Researcher: The target is a type II toxin-antitoxin RelE/ParE family toxin from Microbacterium, possibly just one domain of it: MTKKWVRTRTTAETELQSAIAYYLDEGAADAALGLVDEFEAALDAIGSHPTIGSPRLEIELGIPGVRVFALRTYPYVIIYFDTPEFVDVRHVLHSSRDIPNRLAD

The starting binder is a nanobody, numbered sequentially along its chain: QVQLQESGGGLVQPGGSLRLSCAASGSDIEGNLVGWYRQAPGKQREPVAISLPWWMSTYAEPVKGRFTISRDNAQNKVYLQMNSLKPEDTAVYYCWLRRLGSPQFSWGQGTQVTVSS

A model of the two together, with the target as the first chain:
Amino acid sequence: MTKKWVRTRTTAETELQSAIAYYLDEGAADAALGLVDEFEAALDAIGSHPTIGSPRLEIELGIPGVRVFALRTYPYVIIYFDTPEFVDVRHVLHSSRDIPNRLAD
Amino acid sequence: QVQLQESGGGLVQPGGSLRLSCAASGSDIEGNLVGWYRQAPGKQREPVAISLPWWMSTYAEPVKGRFTISRDNAQNKVYLQMNSLKPEDTAVYYCWLRRLGSPQFSWGQGTQVTVSS
């Protein structure tokens, strides 16, 4: 099985760090590590099936290749681009954030 | 069987620095989650820092900006650089290793850090 190369942008890494830190500061270390586990599993799934994420933002915003993958247990979404050569993970955002506005910036 | 051995603890004055080391054997640290917890007298063990296998690190708020976790995959060691130490940093510091997706931790024996005038 051929997996597509998955890369995370510094912005996405910083956003993930903030999400993990949020759970640590709440005294929920198990949740923080569970988020790490689920995020890694999500990247594996995206690398294996780059079209698994929703194309909603590509349709709404006209941005070629953008997809949204919602984590199952945690209220976070992964914003990534499915390019011909690799998957480019750009954001890890809380589900309540104004996602179109963040992408316009 | 994974074994972790901490070292580098000791007595230090407020504002001082210490560098903790953790030597791992029985498993590579590369590809695994590694980190530090601490336990102060009369308190529950609390997280300090987590090093993710893809070079990202996360810190608990009380130590953010003062502590730095790092790895040496070739020597199979994890470090914790502790700067600007405060009396509230006094605790036994534990190194840990955990495989992604596993609920099981491997813990070290702990090293005492005491910050006092």

Where does it sit?

Modeller: On a mostly helical face, where hydrophobic target residues such as I20, L24, L33 and V36 lie beside acidic D25, D37 and E40. The binder meets it with all three CDR loops and some framework. Both chains have an L33. Every structure and outcome here is a computed prediction, with no laboratory measurement behind it.

Researcher: Assume I50P/R98L is introduced. Is binding predicted to drop?

Modeller: Yes, sharply, and no reliable pose emerges. In the starting design, CDR2's I50 rests on target L24 and L33, while CDR3's R98 touches target L33 and forms a salt bridge with D37. Proline may distort the backbone and leucine cannot pair with an acid, so either could be responsible.

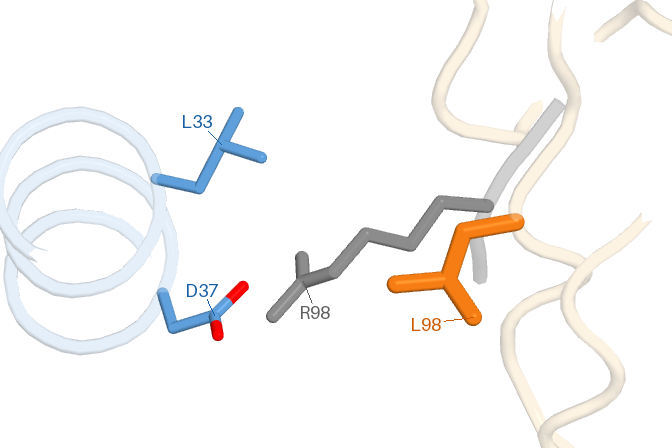
R98L laid onto the earlier pose near target L33 and D37, with the old side chain gray, the new one orange and target residues blue. These views use one predicted model apiece and draw its polar contacts as dashes; some don't hold up in repeat predictions, and the text doesn't count them.

Researcher: Is W55Y better, worse or the same as the best design so far?

Modeller: Better, by prediction, so it carries forward. This CDR2 tryptophan has no stable contact, whereas tyrosine nestles against target E13, L16, F39 and E40 and hydrogen-bonds to E40. A smaller ring with a hydroxyl seems to suit this partly greasy, partly acidic spot. Binder W54 and M56 give up target F39 and L16 respectively, and binder W96 gains target L33.

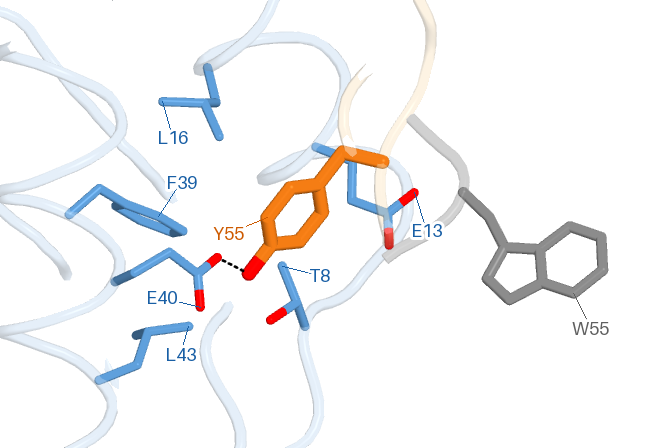
W55Y with target E13, L16, F39 and E40.

Researcher: Sort L33D: stronger binder, weaker binder or no change?

Modeller: A much weaker predicted binder, with no dependable pose. The binder's L33, in CDR1, lies against target V36. Aspartate probably fails by putting a charge on that hydrophobic surface, near the like charge of target D37.

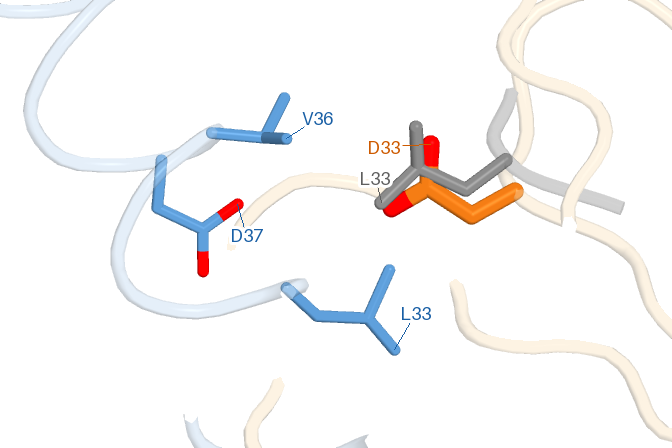
Binder L33D with target L33, V36 and D37.

Researcher: With W54F/Y59D/F105Y, is binding predicted to fall?

Modeller: Yes, steeply, and the pose becomes uncertain. In CDR2, W54 and Y59 only graze target E13 and L24 respectively, while CDR3's F105 leans on target L33. Added polarity near those leucines may be costly, but no edit is isolated.

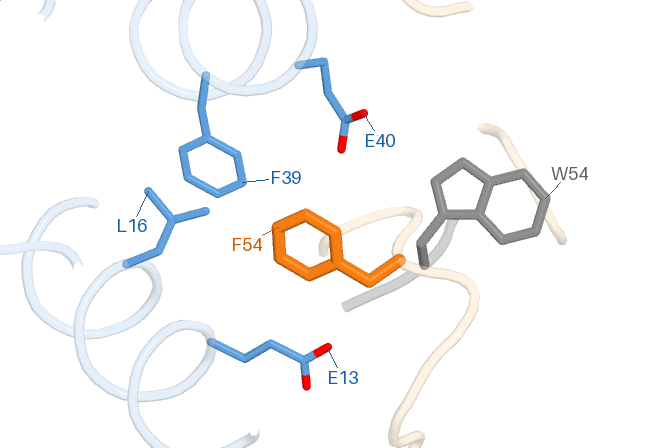
W54F with target E13, L16, F39 and E40.

Researcher: How does R98Q compare with the best design so far?

Modeller: It is predicted to be far worse, with no trustworthy pose. Glutamine is fairly long and polar but neutral, which suggests that arginine's charge pairing with target D37 matters, perhaps along with its reach across target L33.

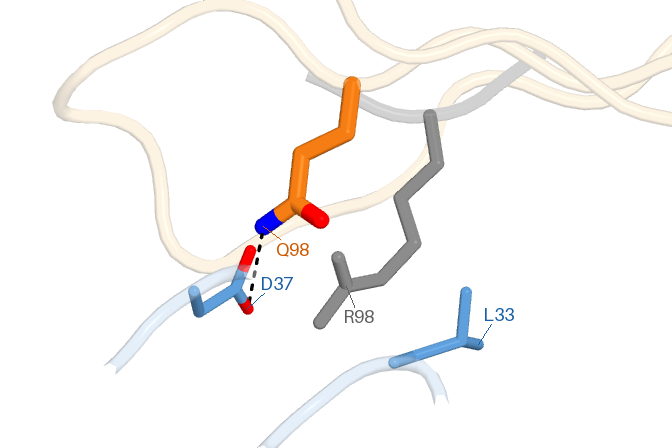
R98Q with target L33 and D37.

Researcher: Where does Y55W/L100K fall: stronger, weaker or unchanged?

Modeller: Much weaker in the prediction, without a settled pose. Restoring tryptophan removes the hydroxyl that bonds to target E40. Yet the starting design docks with W55 and differs only at position 100, implicating lysine too. CDR3's L100 covers target V36 and E40, and a positive charge appears a poor substitute for that packing.

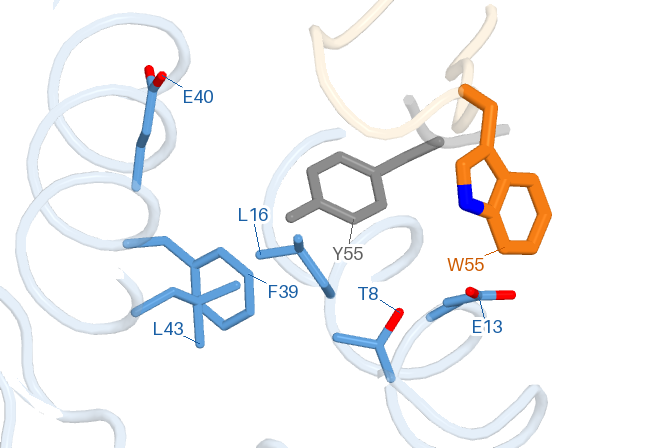
Y55W with target E13, L16, F39 and E40.

Researcher: Suppose we make I50Y/Y55G. Does predicted binding drop?

Modeller: Yes, it drops. Y50 still meets target L24 and L33, but glycine loses all of Y55's contacts. Binder W54 and M56 return to target F39 and L16, apparently without making up the difference.

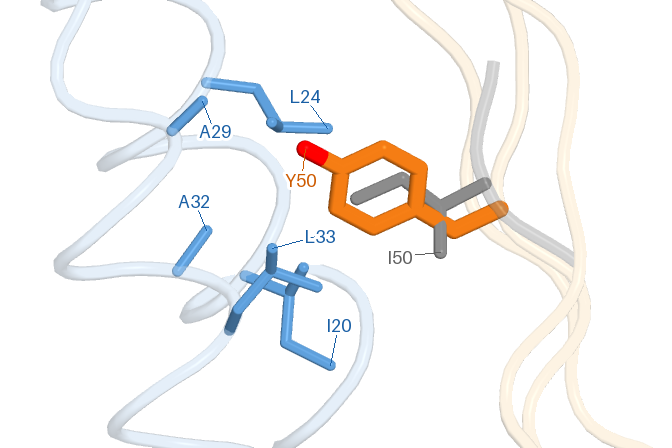
I50Y with target I20, L24 and L33.

Researcher: And I50Y alone: better, worse or the same?

Modeller: Worse, as modelled. Y50 keeps the same target leucines, but binder Y55 loses target E13, L16 and F39, while W54 and M56 again move in. The bulkier ring may shift how CDR2 sits, so an edit can keep its own contacts and still cost others.

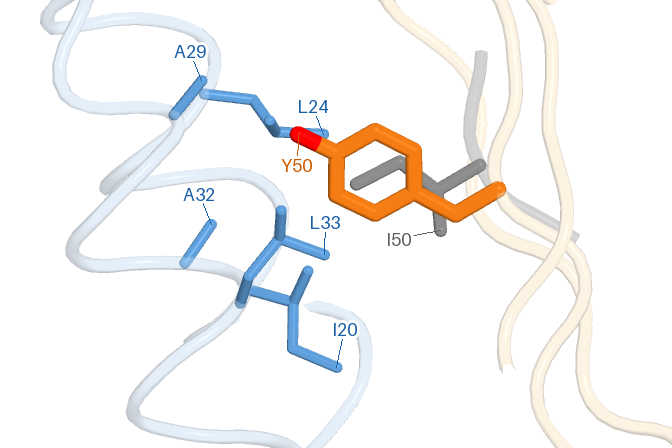
I50Y with target L24, A29, A32 and L33.

Researcher: Is L100I/F105M a stronger binder, a weaker one or no change?

Modeller: A stronger predicted binder, and both CDR3 edits join W55Y. I100 keeps target E40 but lets go of V36, and M105 only brushes target L33, where phenylalanine packs against it. Both remain hydrophobic, but these lighter contacts don't explain the gain, and neither edit can take sole credit.

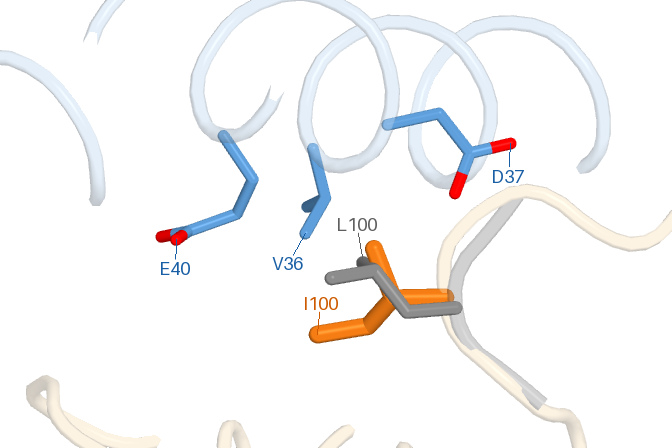
L100I with target V36, D37 and E40.

Researcher: Assume R98W/M105L. Is binding expected to drop?

Modeller: Yes, greatly, and the binder adopts a different pose. The salt bridge to target D37 disappears. W98 instead lies on target L16, I20, V36, F39 and E40, while L105 leaves target L33 to touch E40 and hydrogen-bond to it through the backbone. The new hydrophobic contacts do not seem to compensate for the original arrangement.

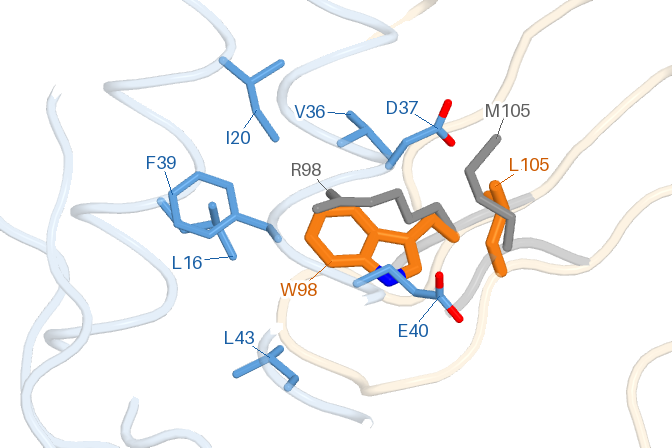
R98W/M105L, with the old binder laid onto the new pose, near target L16, I20, V36, F39 and E40.

Researcher: Is Y55F/R98L better, worse or level with the best design so far?

Modeller: Far worse by prediction, with no convincing pose. Y55, which by now also reaches target T8, loses its hydroxyl for E40, and position 98 loses its charge for D37. Either loss could hurt on this acidic edge.

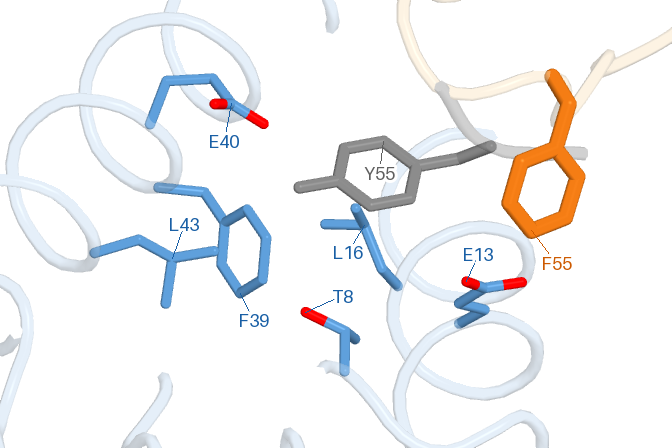
Y55F laid onto the earlier pose near target T8, E13, L16, F39 and E40.

Researcher: Which bin for N32K/L52I/M105D: stronger, weaker or unchanged?

Modeller: Much weaker, the prediction says, and no clear pose forms. CDR1's N32 has no lasting contact, CDR2's L52 rests on target V36, and M105 skims target L33. An acid beside that leucine is a plausible culprit, though the other edits may contribute.

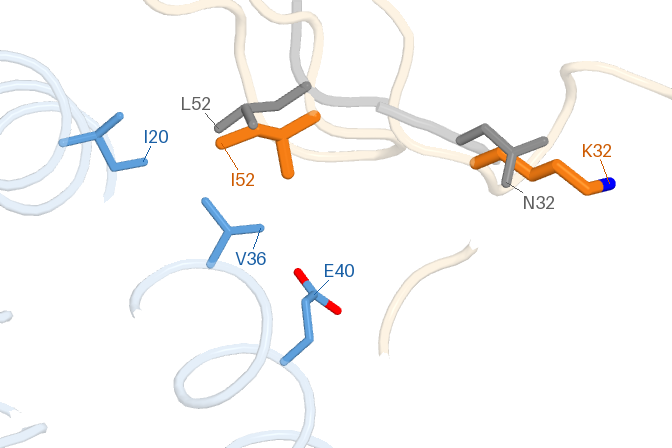
L52I and N32K with target I20, V36 and E40.

Researcher: If L33V/I50S goes in, does predicted binding fall?

Modeller: Yes, a long way, leaving no reliable pose. Binder L33 covers target V36, and I50 covers target L24 and L33. Valine is shorter and serine is small and polar, so together they probably leave the hydrophobic patch underfilled.

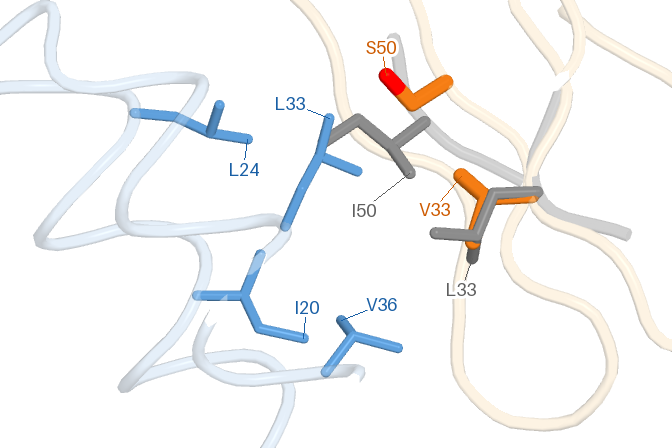
L33V/I50S with target I20, L24, L33 and V36.

Researcher: Does L33I/Y55F/I100F come out better, worse or the same?

Modeller: Far worse in predicted binding. Binder I33 keeps target V36, and F100 touches both V36 and E40. F55, however, loses all the tyrosine's steady contacts, and binder M56 slips off target T14. The hydroxyl may hold the ring in place, although the accompanying edits leave that unproven.

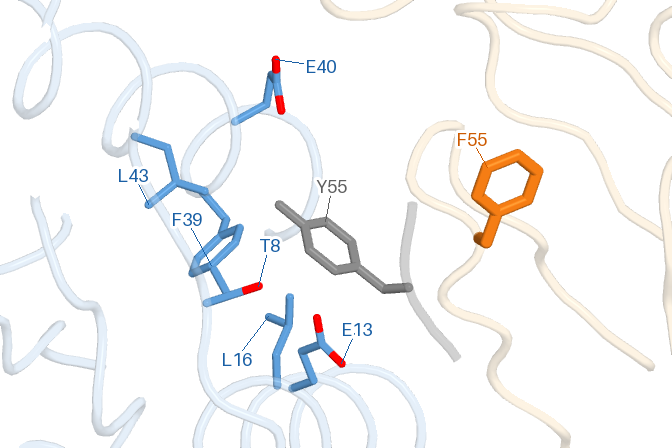
Y55F with target T8, E13, L16, F39 and E40.

Researcher: Sort M56P/Y59L/R99Q: stronger, weaker or no change?

Modeller: Stronger, as computed, and all three edits carry forward. P56 touches target E13 in place of methionine's T14 and Q17. Position 59 loses its faint contact with target L24, and CDR3's position 99 has no stable contact before or after. Proline might stiffen CDR2 beside Y55, but the contacts alone don't account for the improvement.

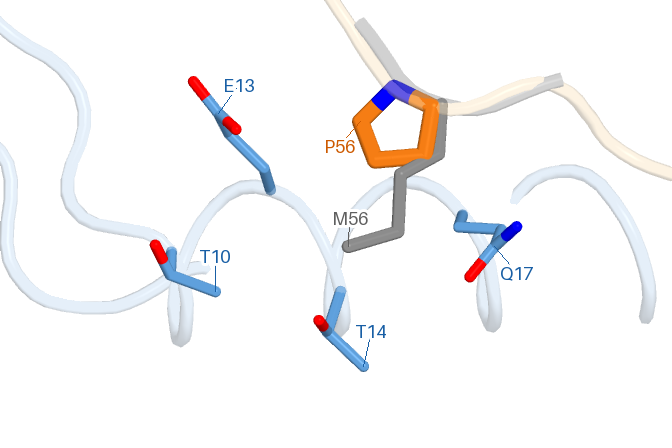
M56P with target E13, T14 and Q17.

Researcher: Assume L52I/I100R. Is binding predicted to decline?

Modeller: Yes, heavily. I52 still meets target V36, but R100 hardly reaches target E40. Binder W54 also loses E40, and Y55 loses both target L16 and its hydrogen bond to E40. Either edit could be unsettling the CDR2 loop.

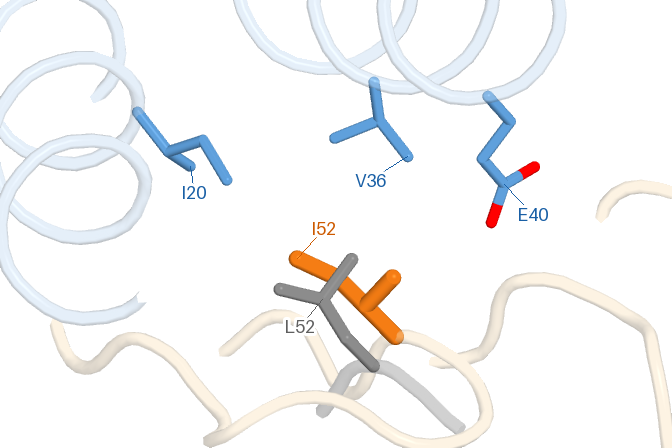
L52I with target I20, V36 and E40.

Researcher: Is R98T better, worse or the same as the best design so far?

Modeller: Far worse, with the model unable to place it confidently. Threonine is short and uncharged, so it presumably can neither span target L33 nor replace the salt bridge to D37. That agrees with R98Q.

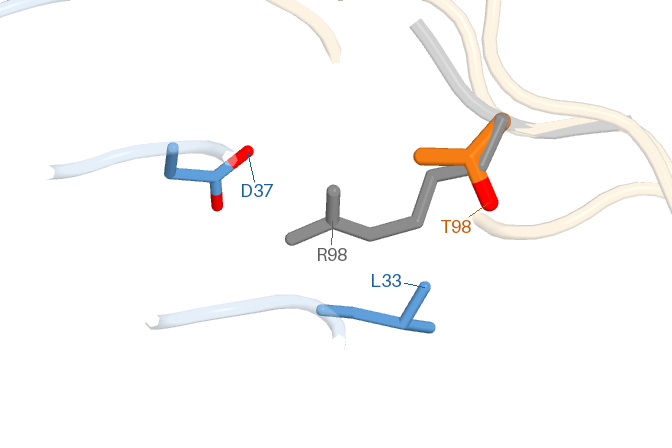
R98T laid onto the earlier pose near target L33 and D37.

Researcher: Is P56Y/T58I/M105L stronger, weaker or unchanged?

Modeller: Much weaker by prediction, again with no firm pose. P56 sits against target E13, CDR2's T58 against I20, A21 and L24, and M105 against target L33. Larger residues at 56 and 58 may crowd the helix, but the cause is unresolved.

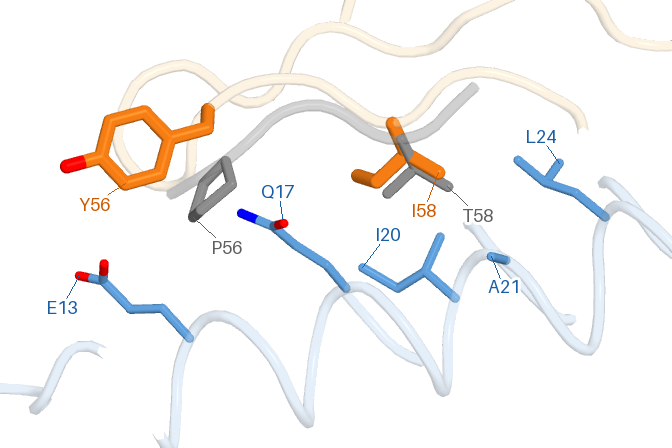
T58I and P56Y with target E13, Q17, I20, A21 and L24.

Researcher: With W54N/T58N/I100R, does predicted binding drop?

Modeller: Yes, by a wide margin. N54 loses target E40. N58 keeps target I20 and hydrogen-bonds to Q17 but leaves A21 and L24, while R100 forms a salt bridge with E40. Binder L33 and P47 gain target L33 and G27, but Y55 loses F39, and the backbone hydrogen bonds from binder S57 to Q17 and G101 to D37 vanish. The new polar pairs apparently cannot repay those losses.

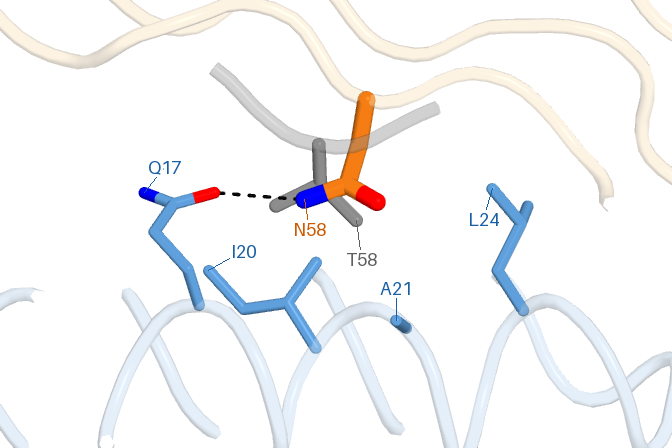
T58N with target Q17, I20, A21 and L24.

Researcher: Which design is best overall?

Modeller: The one carrying W55Y/M56P/Y59L/R99Q/L100I/F105M. It is predicted to bind far better than the start, with moderate confidence in its interface: QVQLQESGGGLVQPGGSLRLSCAASGSDIEGNLVGWYRQAPGKQREPVAISLPWYPSTLAEPVKGRFTISRDNAQNKVYLQMNSLKPEDTAVYYCWLRQIGSPQMSWGQGTQVTVSS

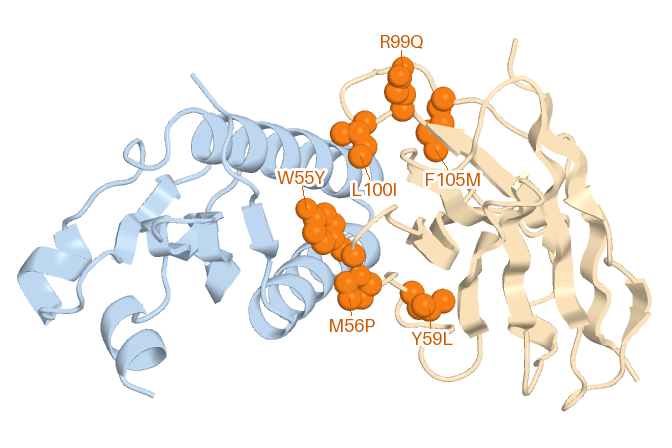
The final complex, with the target pale blue, the binder pale orange and side chains that differ from the start as orange spheres.

Researcher: What does this target want from a binder?

Modeller: The predictions favor arginine at binder position 98, paired with target D37, and tyrosine at 55, lying by target L16 and F39 with a hydrogen bond to E40. They favor aliphatic side chains on the hydrophobic patch: binder L33 and L52 on target V36, and I50 on target L24 and L33.

Around these, the best design has T58 on target I20, A21 and L24, W54 and I100 on E40, and M105 on target L33. Binder S57 and G101 make backbone hydrogen bonds to target Q17 and D37. Support for P56, I100 and M105 comes only from combined edits.

The predictions argue against replacing R98, putting an acid at binder 33 or a bulky ring at 50. Variants with lysine or arginine at 100 also fare poorly, so a nearby target acid is not reason enough to add a positive charge.